The surface this nanobody covers combines a helical stretch, bearing both hydrophobic and charged side chains, with a strand near the N-terminus. It belongs to a PD-(D/E)XK nuclease domain-containing protein from Prevotellaceae.

Target sequence: MTDSYIVELKYCKSNTSDSQVQQLFRDAAAQVSRYAESNMVKELVKTTILHKLVVVYRGVDMVLCEELLEQ

Starting nanobody: QVQLVESGGGLVQAGGSLRLSCAASGYTGGIQVIGWFRQAPGKEREGVAAMFTLIPFALYADSVKGRFTISRDKGKNTVYLQMDSLKPEDTATYYCAAEDPLFPGGNRQHWGQGTQVTVSS

Computed backbone of the complex, before any changes:
Amino acid sequence: MTDSYIVELKYCKSNTSDSQVQQLFRDAAAQVSRYAESNMVKELVKTTILHKLVVVYRGVDMVLCEELLEQ
Amino acid sequence: QVQLVESGGGLVQAGGSLRLSCAASGYTGGIQVIGWFRQAPGKEREGVAAMFTLIPFALYADSVKGRFTISRDKGKNTVYLQMDSLKPEDTATYYCAAEDPLFPGGNRQHWGQGTQVTVSS
Repeated sequence: MTDSYIVELKYCKSNTSDSQVQQLFRDAAAQVSRYAESNMVKELVKTTILHKLVVVYRGVDMVLCEELLEQ
Repeated sequence: QVQLVESGGGLVQAGGSLRLSCAASGYTGGIQVIGWFRQAPGKEREGVAAMFTLIPFALYADSVKGRFTISRDKGKNTVYLQMDSLKPEDTATYYCAAEDPLFPGGNRQHWGQGTQVTVSS
């Protein structure tokens, strides 16, 4: 079984607030979920496991690195 | 309305290479997935490769990994499929497709008319 990955990277300035970081995460998660729900993508990946990852950097710091679950 | 026009198909010997092009016109916003599908006579359509407009990732069918490469021309609405190490099993009509997964009422897909690729042994 060959796993497939979709990764969304977001970058923001070091002075970005925690609430703005959370909004960036929500926007990125929605975008990755949109890609994963594409009928073209589903037809292409068929039986493979599709992993959805969101990473957020604030300045040089990785402040979020989350895999989105199916539910 | 979005229009997709494929080109670059033809007859090639096994082991050879072809590059398919997909020129997109008339569309704005909403299109977030673009890729290539193929269908041989008497077989089901299958996905070949896809890429995303907003992130630098591409997905490939297992049968073409390492042999085919999808890319796009920065500054043009053109997507390419470079096909190397071609096999007779790659013989099919190749279609460019684009998708707006957030279109009201469900996904909205656009398809080209297809370009024939024939790989001779």

Every structure described here, and every gain, loss or absence of change, is a computed estimate rather than a measurement. Numbering is sequential along each chain and follows no antibody scheme. Mutated residues always belong to the binder, and the partners they touch to the target. The starting nanobody is the first working design.

The first design changes Ala50 to Gly, Leu54 to Phe and Asn107 to Arg. The original residues only graze the target: Ala50 at Leu44, Leu54 at Gln31 and Tyr35, and Asn107 at Glu37 and Asn39. The set is predicted to diminish binding and is dropped. No reliable pose emerges to explain why.

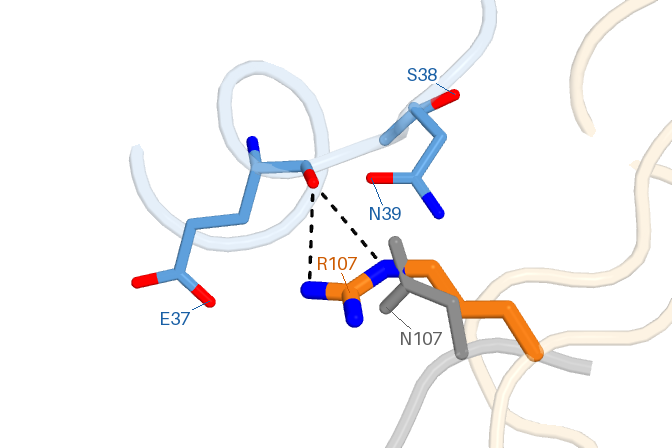
Asn107 to Arg beside target Glu37, Ser38 and Asn39, with the old side chain gray, the new one orange and target residues blue. Only one of the repeated predictions is pictured each time, with dashes for its possible hydrogen bonds; some don't hold up in repeat predictions, and the text doesn't count them.

In CDR2, Leu54 to Gly is paired with Phe57 to Asn, replacing a ring that rests on target Val7. The pair is predicted to boost binding and gives the new working design. The Gly54 backbone hydrogen-bonds to Tyr35, while Asn57 lies against Ile6 and bonds to the backbone of Tyr5 and Val7. An amide probably suits the strand's available backbone groups better than a phenyl ring does.

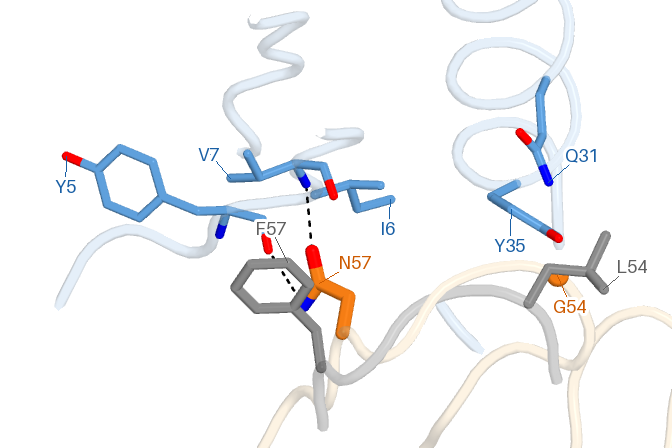
Phe57 to Asn and Leu54 to Gly, with target Tyr5, Ile6, Val7 and Tyr35.

Next come Leu59 to Met, Glu99 to Thr and Leu102 to Lys. The leucines touch Val41 and Arg34, respectively, and Glu99 hydrogen-bonds to Ser38 and the backbone of Asn39 and Met40. The combination is computed to be strongly unfavorable and is discarded. It has no trustworthy pose, but threonine may be too short to maintain the glutamate's bonds.

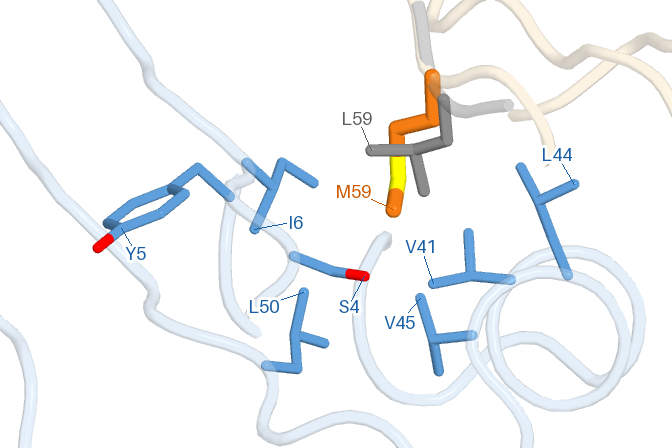
Leu59 to Met among target Ile6, Val41 and Leu44.

Gln32 to Asp, Asn57 to Ser and Leu102 to Phe alter contacts with Tyr35, the strand and Arg34, respectively. Predicted binding is essentially unchanged, and the working design stays. Asp32 and Phe102 keep the same partners. Ser57 bonds only to Val7, a loss perhaps offset by binder Leu59 reaching Ile6.

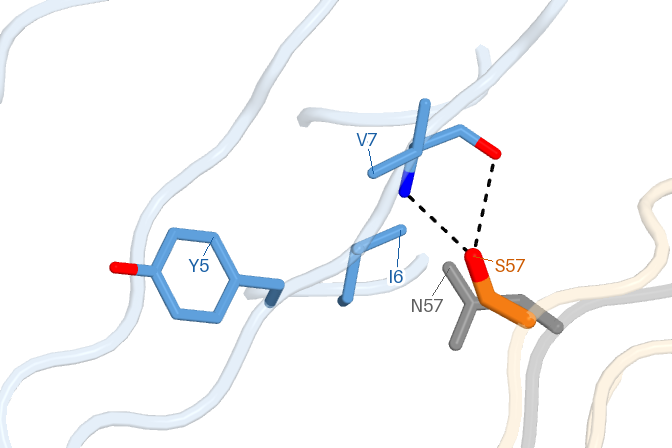
Asn57 to Ser beside target Tyr5, Ile6 and Val7.

Binder Phe52 nestles among Ile6, Tyr35 and Val41, and Ile55 leans on Glu8 and Tyr35. Mutating both to Glu, along with the strand-binding Asn57 to Gly, is predicted to diminish binding, so none is kept. Glu55 gains a salt bridge to Lys10, but Glu52 sits near the like-charged Glu8 and the strand hydrogen bonds disappear, which probably costs more.

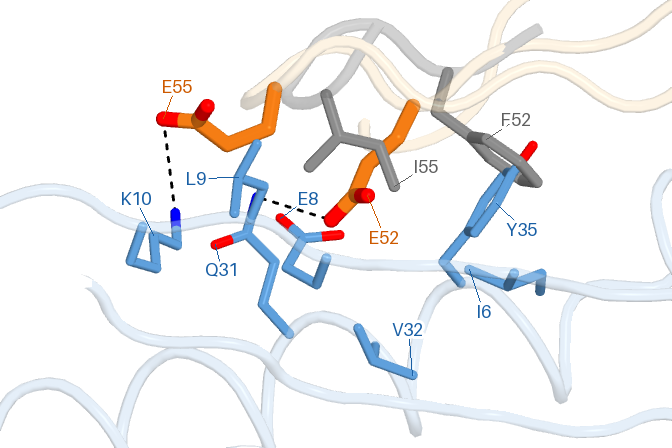
Phe52 to Glu and Ile55 to Glu, with target Glu8, Lys10 and Tyr35.

Gln32 to Asp returns, now with Pro101 to Leu and Gly106 to Arg. Gln32 touches Tyr35, Pro101 brushes Arg34 and Ser38, and Gly106 has no lasting partner. Computed to be favorable, this becomes the working design. Asp32 forms a salt bridge with Arg34. Leu101 covers Arg34, Tyr35 and Ser38 and bonds to Arg34 through its own backbone, while binder Leu102 leaves that arginine. Arg106 finds no partner, so the other two mutations are the likelier contributors.

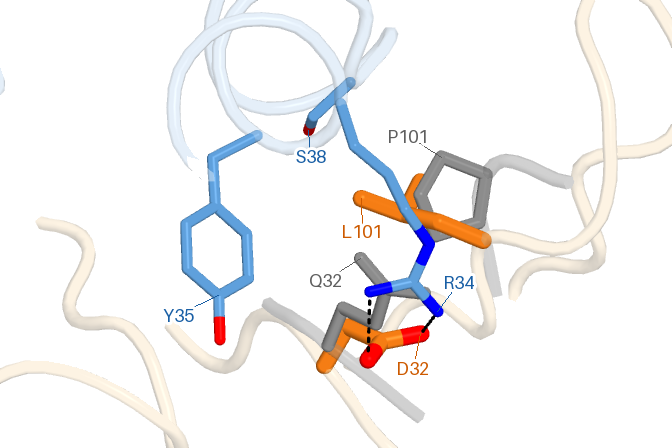
Pro101 to Leu and Gln32 to Asp, with target Arg34, Tyr35 and Ser38.

Gly29 to Asp changes a residue without stable contacts, and Gln109 to Ile one that skims Asn39 and Met40. The computed effect is neutral, and neither is adopted. Ile109 settles against Met40, apparently adding little.

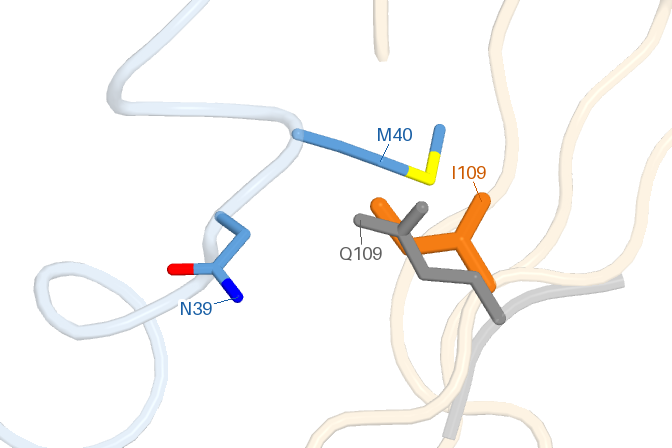
Gln109 to Ile near target Asn39 and Met40.

In CDR1, Val33 to Asn and Gly35 to Trp replace one residue resting on Met40 and another just reaching it. Binding is predicted to diminish sharply, and both are set aside. The binder cannot be placed reliably; polarity beside the methionine, or crowding by tryptophan, could be responsible.

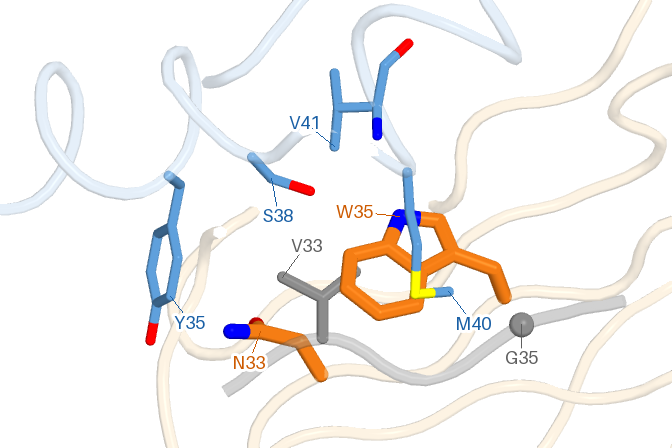
Val33 to Asn and Gly35 to Trp, laid onto the working design's pose near target Tyr35 and Met40.

Asp32 to Arg, Phe52 to Leu and Ala97 to Arg involve the partners of Arg34, the hydrophobic patch around Tyr35, and Met40. This design is computed to be very unfavorable and is abandoned. Leu52 retains the patch, but Arg32 cannot pair with Arg34. Arg97 bridges to Glu43 while binder Arg45 loses that bridge, and Gly54 loses its Tyr35 bond. Disrupted polar pairing is a plausible cause.

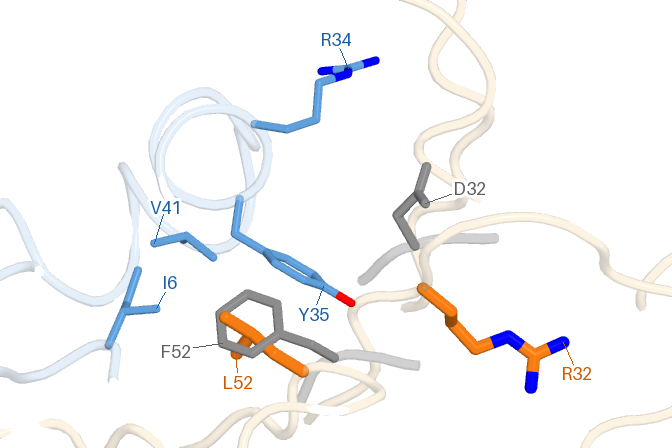
Phe52 to Leu and Asp32 to Arg, with target Ile6, Arg34, Tyr35 and Val41.

Another design takes Phe52 to Trp at the patch, with Ala97 to Phe and Glu99 to Asn beside Met40. It is predicted to diminish binding greatly and is not retained. Without a dependable pose, added bulk and loss of the carboxylate are only suspects.

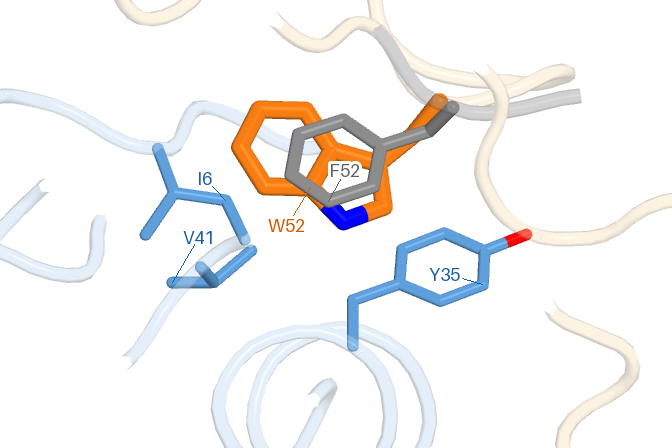
Phe52 to Trp among target Ile6, Tyr35 and Val41.

Asp32 to Glu lengthens the partner of Arg34, while Gly54 to Asn and Ile55 to Pro change two neighbors of Tyr35. The result is computed to be highly unfavorable, leaving the working design in place. The salt bridge and the backbone bond to Tyr35 survive, and Pro55 touches Glu8. Binder Asn57, however, loses Tyr5 and Ile6, suggesting a distorted CDR2 loop.

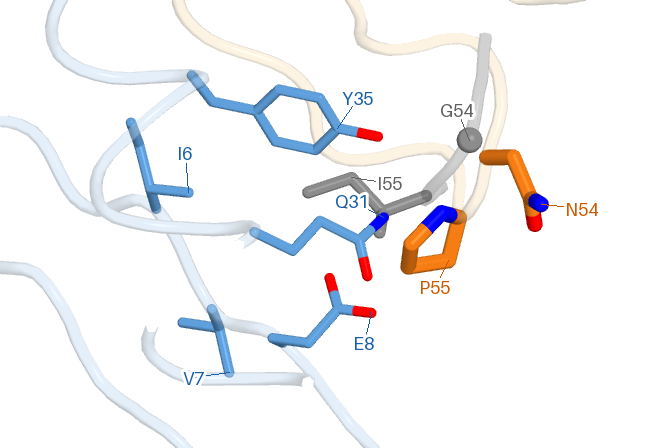
Ile55 to Pro and Gly54 to Asn, with target Glu8, Gln31 and Tyr35.

Ala50 to Met, Phe52 to Tyr and Thr53 to Trp enlarge the patch residue and two neighbors lightly touching Leu44 and Tyr35. Together they are predicted to diminish binding and are dropped. Met50 reaches Met40, Val41 and Leu44, Tyr52 holds the patch, and Trp53 has no steady partner. Binder Val33, Leu59 and Leu101 each lose an interaction, so new packing may displace old.

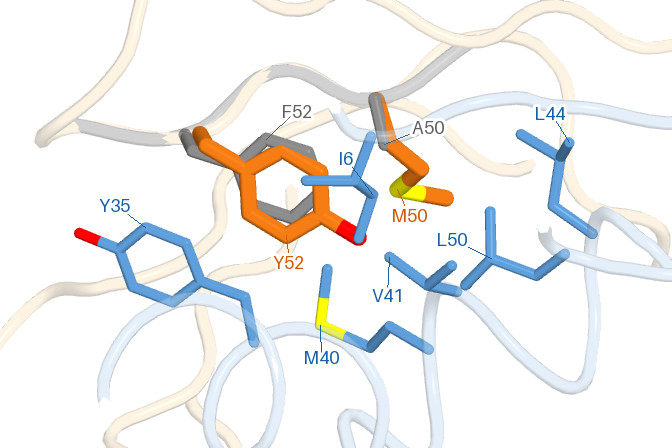
Phe52 to Tyr and Ala50 to Met, with target Tyr35, Met40, Val41 and Leu44.

Gly54 to Asn and Glu99 to Leu replace residues bonded to Tyr35 and to the segment from Ser38 to Met40. The pair is computed to be strongly unfavorable and is rejected. No credible pose results, possibly because a leucine side chain cannot accept hydrogen bonds.

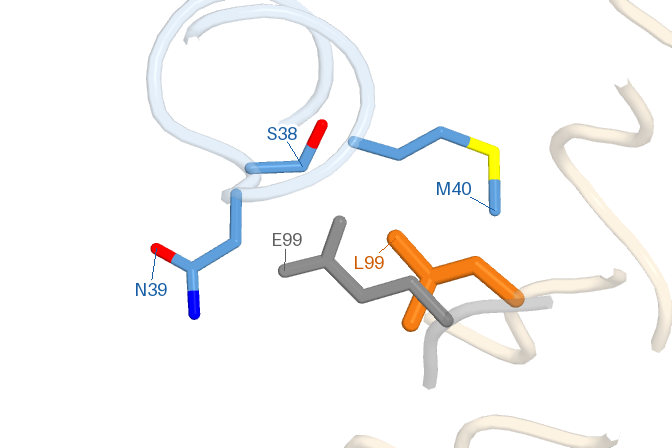
Glu99 to Leu beside target Ser38, Asn39 and Met40.

Ile55 to Trp and Leu101 to Glu both alter side chains lying against Tyr35. They are predicted to diminish binding markedly and go no further. Trp55 shifts to Val7 and Leu9, Glu101 touches only Arg34, and the Gly54 bond is lost. Uncovering the target tyrosine probably matters.

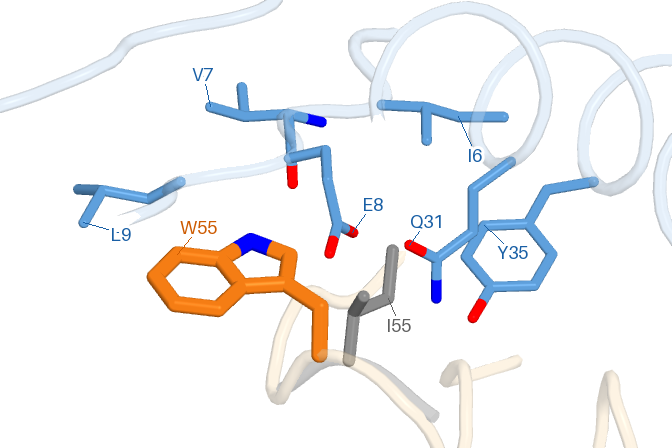
Ile55 to Trp with target Val7, Glu8, Leu9 and Tyr35.

Asp32 to Met and Phe52 to Trp revisit Arg34 and the patch, joined by Leu59 to Ile at Val41 and Leu44. This set is computed to be unfavorable and is left behind. Hydrophobic contacts expand and Trp52 bonds to the Tyr35 backbone, but these gains seemingly fail to repay the lost salt bridge and Gly54 bond.

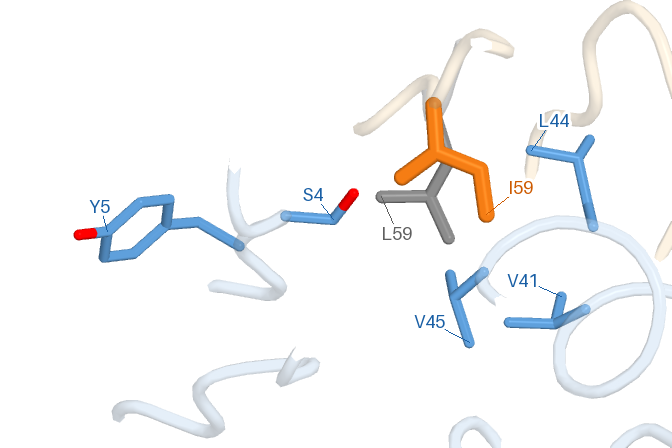
Leu59 to Ile near target Ser4, Val41 and Leu44.

Ile34 to Tyr changes a residue grazing Met40, while Pro56 to Asp and Ala58 to Ser change two without persistent contacts. The trio is predicted to boost binding and enters the working design. None gains a contact, and binder Val33 loosens from Met40, so the contacts do not explain the improvement.

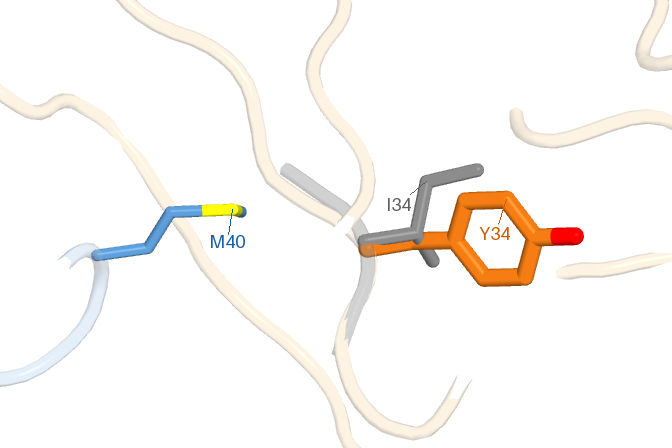
Ile34 to Tyr near target Met40.

Ala50 to Val and Ala98 to Leu enlarge residues at the fringes of Leu44 and Met40, alongside Leu59 to Met at Val41 and Leu44. The design is computed to be unfavorable and is passed over. Val50 meets Leu44, and the other two keep their contacts. The Asp32 salt bridge and the Asn57 bond to Tyr5 vanish, perhaps because extra bulk shifts the binder.

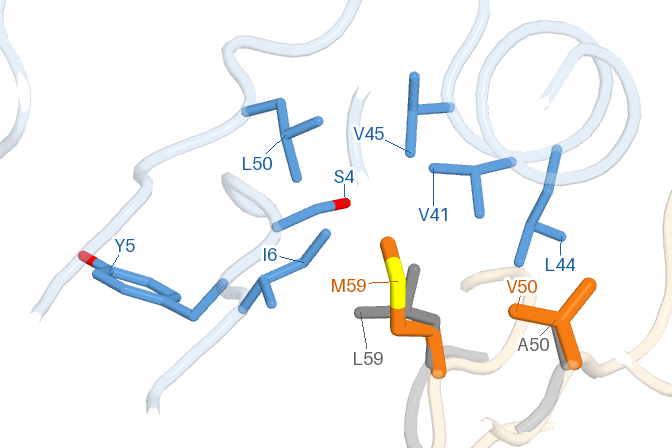
Leu59 to Met and Ala50 to Val, with target Val41 and Leu44.

Asp32 to Ile, Phe52 to Trp and Glu99 to Thr change the partners of Arg34, the patch and Ser38. Binding is predicted to diminish steeply, and the working design stands. The pose is uncertain, though losing both acidic side chains is a reasonable explanation.

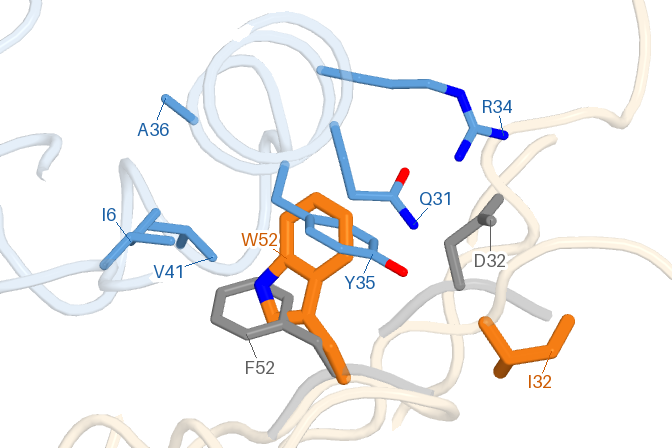
Phe52 to Trp and Asp32 to Ile, laid onto the working design's pose near target Ile6, Arg34 and Tyr35.

Asp32 to Ala, at the Arg34 bridge, accompanies Val33 to Ile and Ala50 to Ser, both at glancing contacts with the helical stretch. The combination is computed to be unfavorable and is not kept. Ala32 and Ile33 touch Tyr35 and Ser50 stays marginal, probably too little to replace the salt bridge.

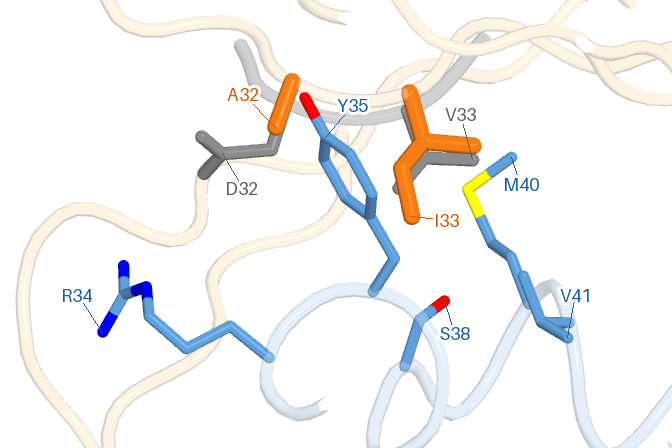
Val33 to Ile and Asp32 to Ala, with target Arg34, Tyr35 and Met40.

The best design therefore carries Gln32 to Asp, Ile34 to Tyr, Leu54 to Gly, Pro56 to Asp, Phe57 to Asn, Ala58 to Ser, Pro101 to Leu and Gly106 to Arg. Together these are predicted to boost binding greatly over the start, with moderate confidence in the modelled interface.

Final sequence: QVQLVESGGGLVQAGGSLRLSCAASGYTGGIDVYGWFRQAPGKEREGVAAMFTGIDNSLYADSVKGRFTISRDKGKNTVYLQMDSLKPEDTATYYCAAEDLLFPGRNRQHWGQGTQVTVSS

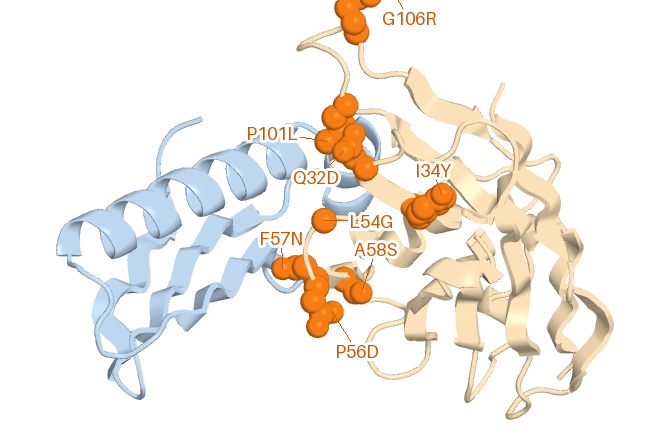
The final complex, with the target pale blue, the binder pale orange and side chains that differ from the start as orange spheres.

Because the mutations come in groups, single-position preferences remain inferences. The predictions favor a hydrophobic center ringed by polar partners. Binder Phe52 fills the patch of Ile6, Tyr35 and Val41, Ile55 and Leu101 cover Tyr35, Leu59 meets Val41 and Leu44, and Phe37 and Ala97 lie against Met40. Around them, the predictions favor Glu99 for the segment from Ser38 to Met40, Asp32 opposite Arg34, Gly54 with its backbone bonded to Tyr35, and a small polar residue such as Asn57 along the strand. Binder Arg45, never mutated, pairs with Glu43.

The predictions weigh most consistently against replacing Glu99, since every design that does so fares far worse. They also disfavor designs that replace Ala50, Phe52 or Ile55, remove the acid at binder position 32, or crowd target Met40 with large side chains.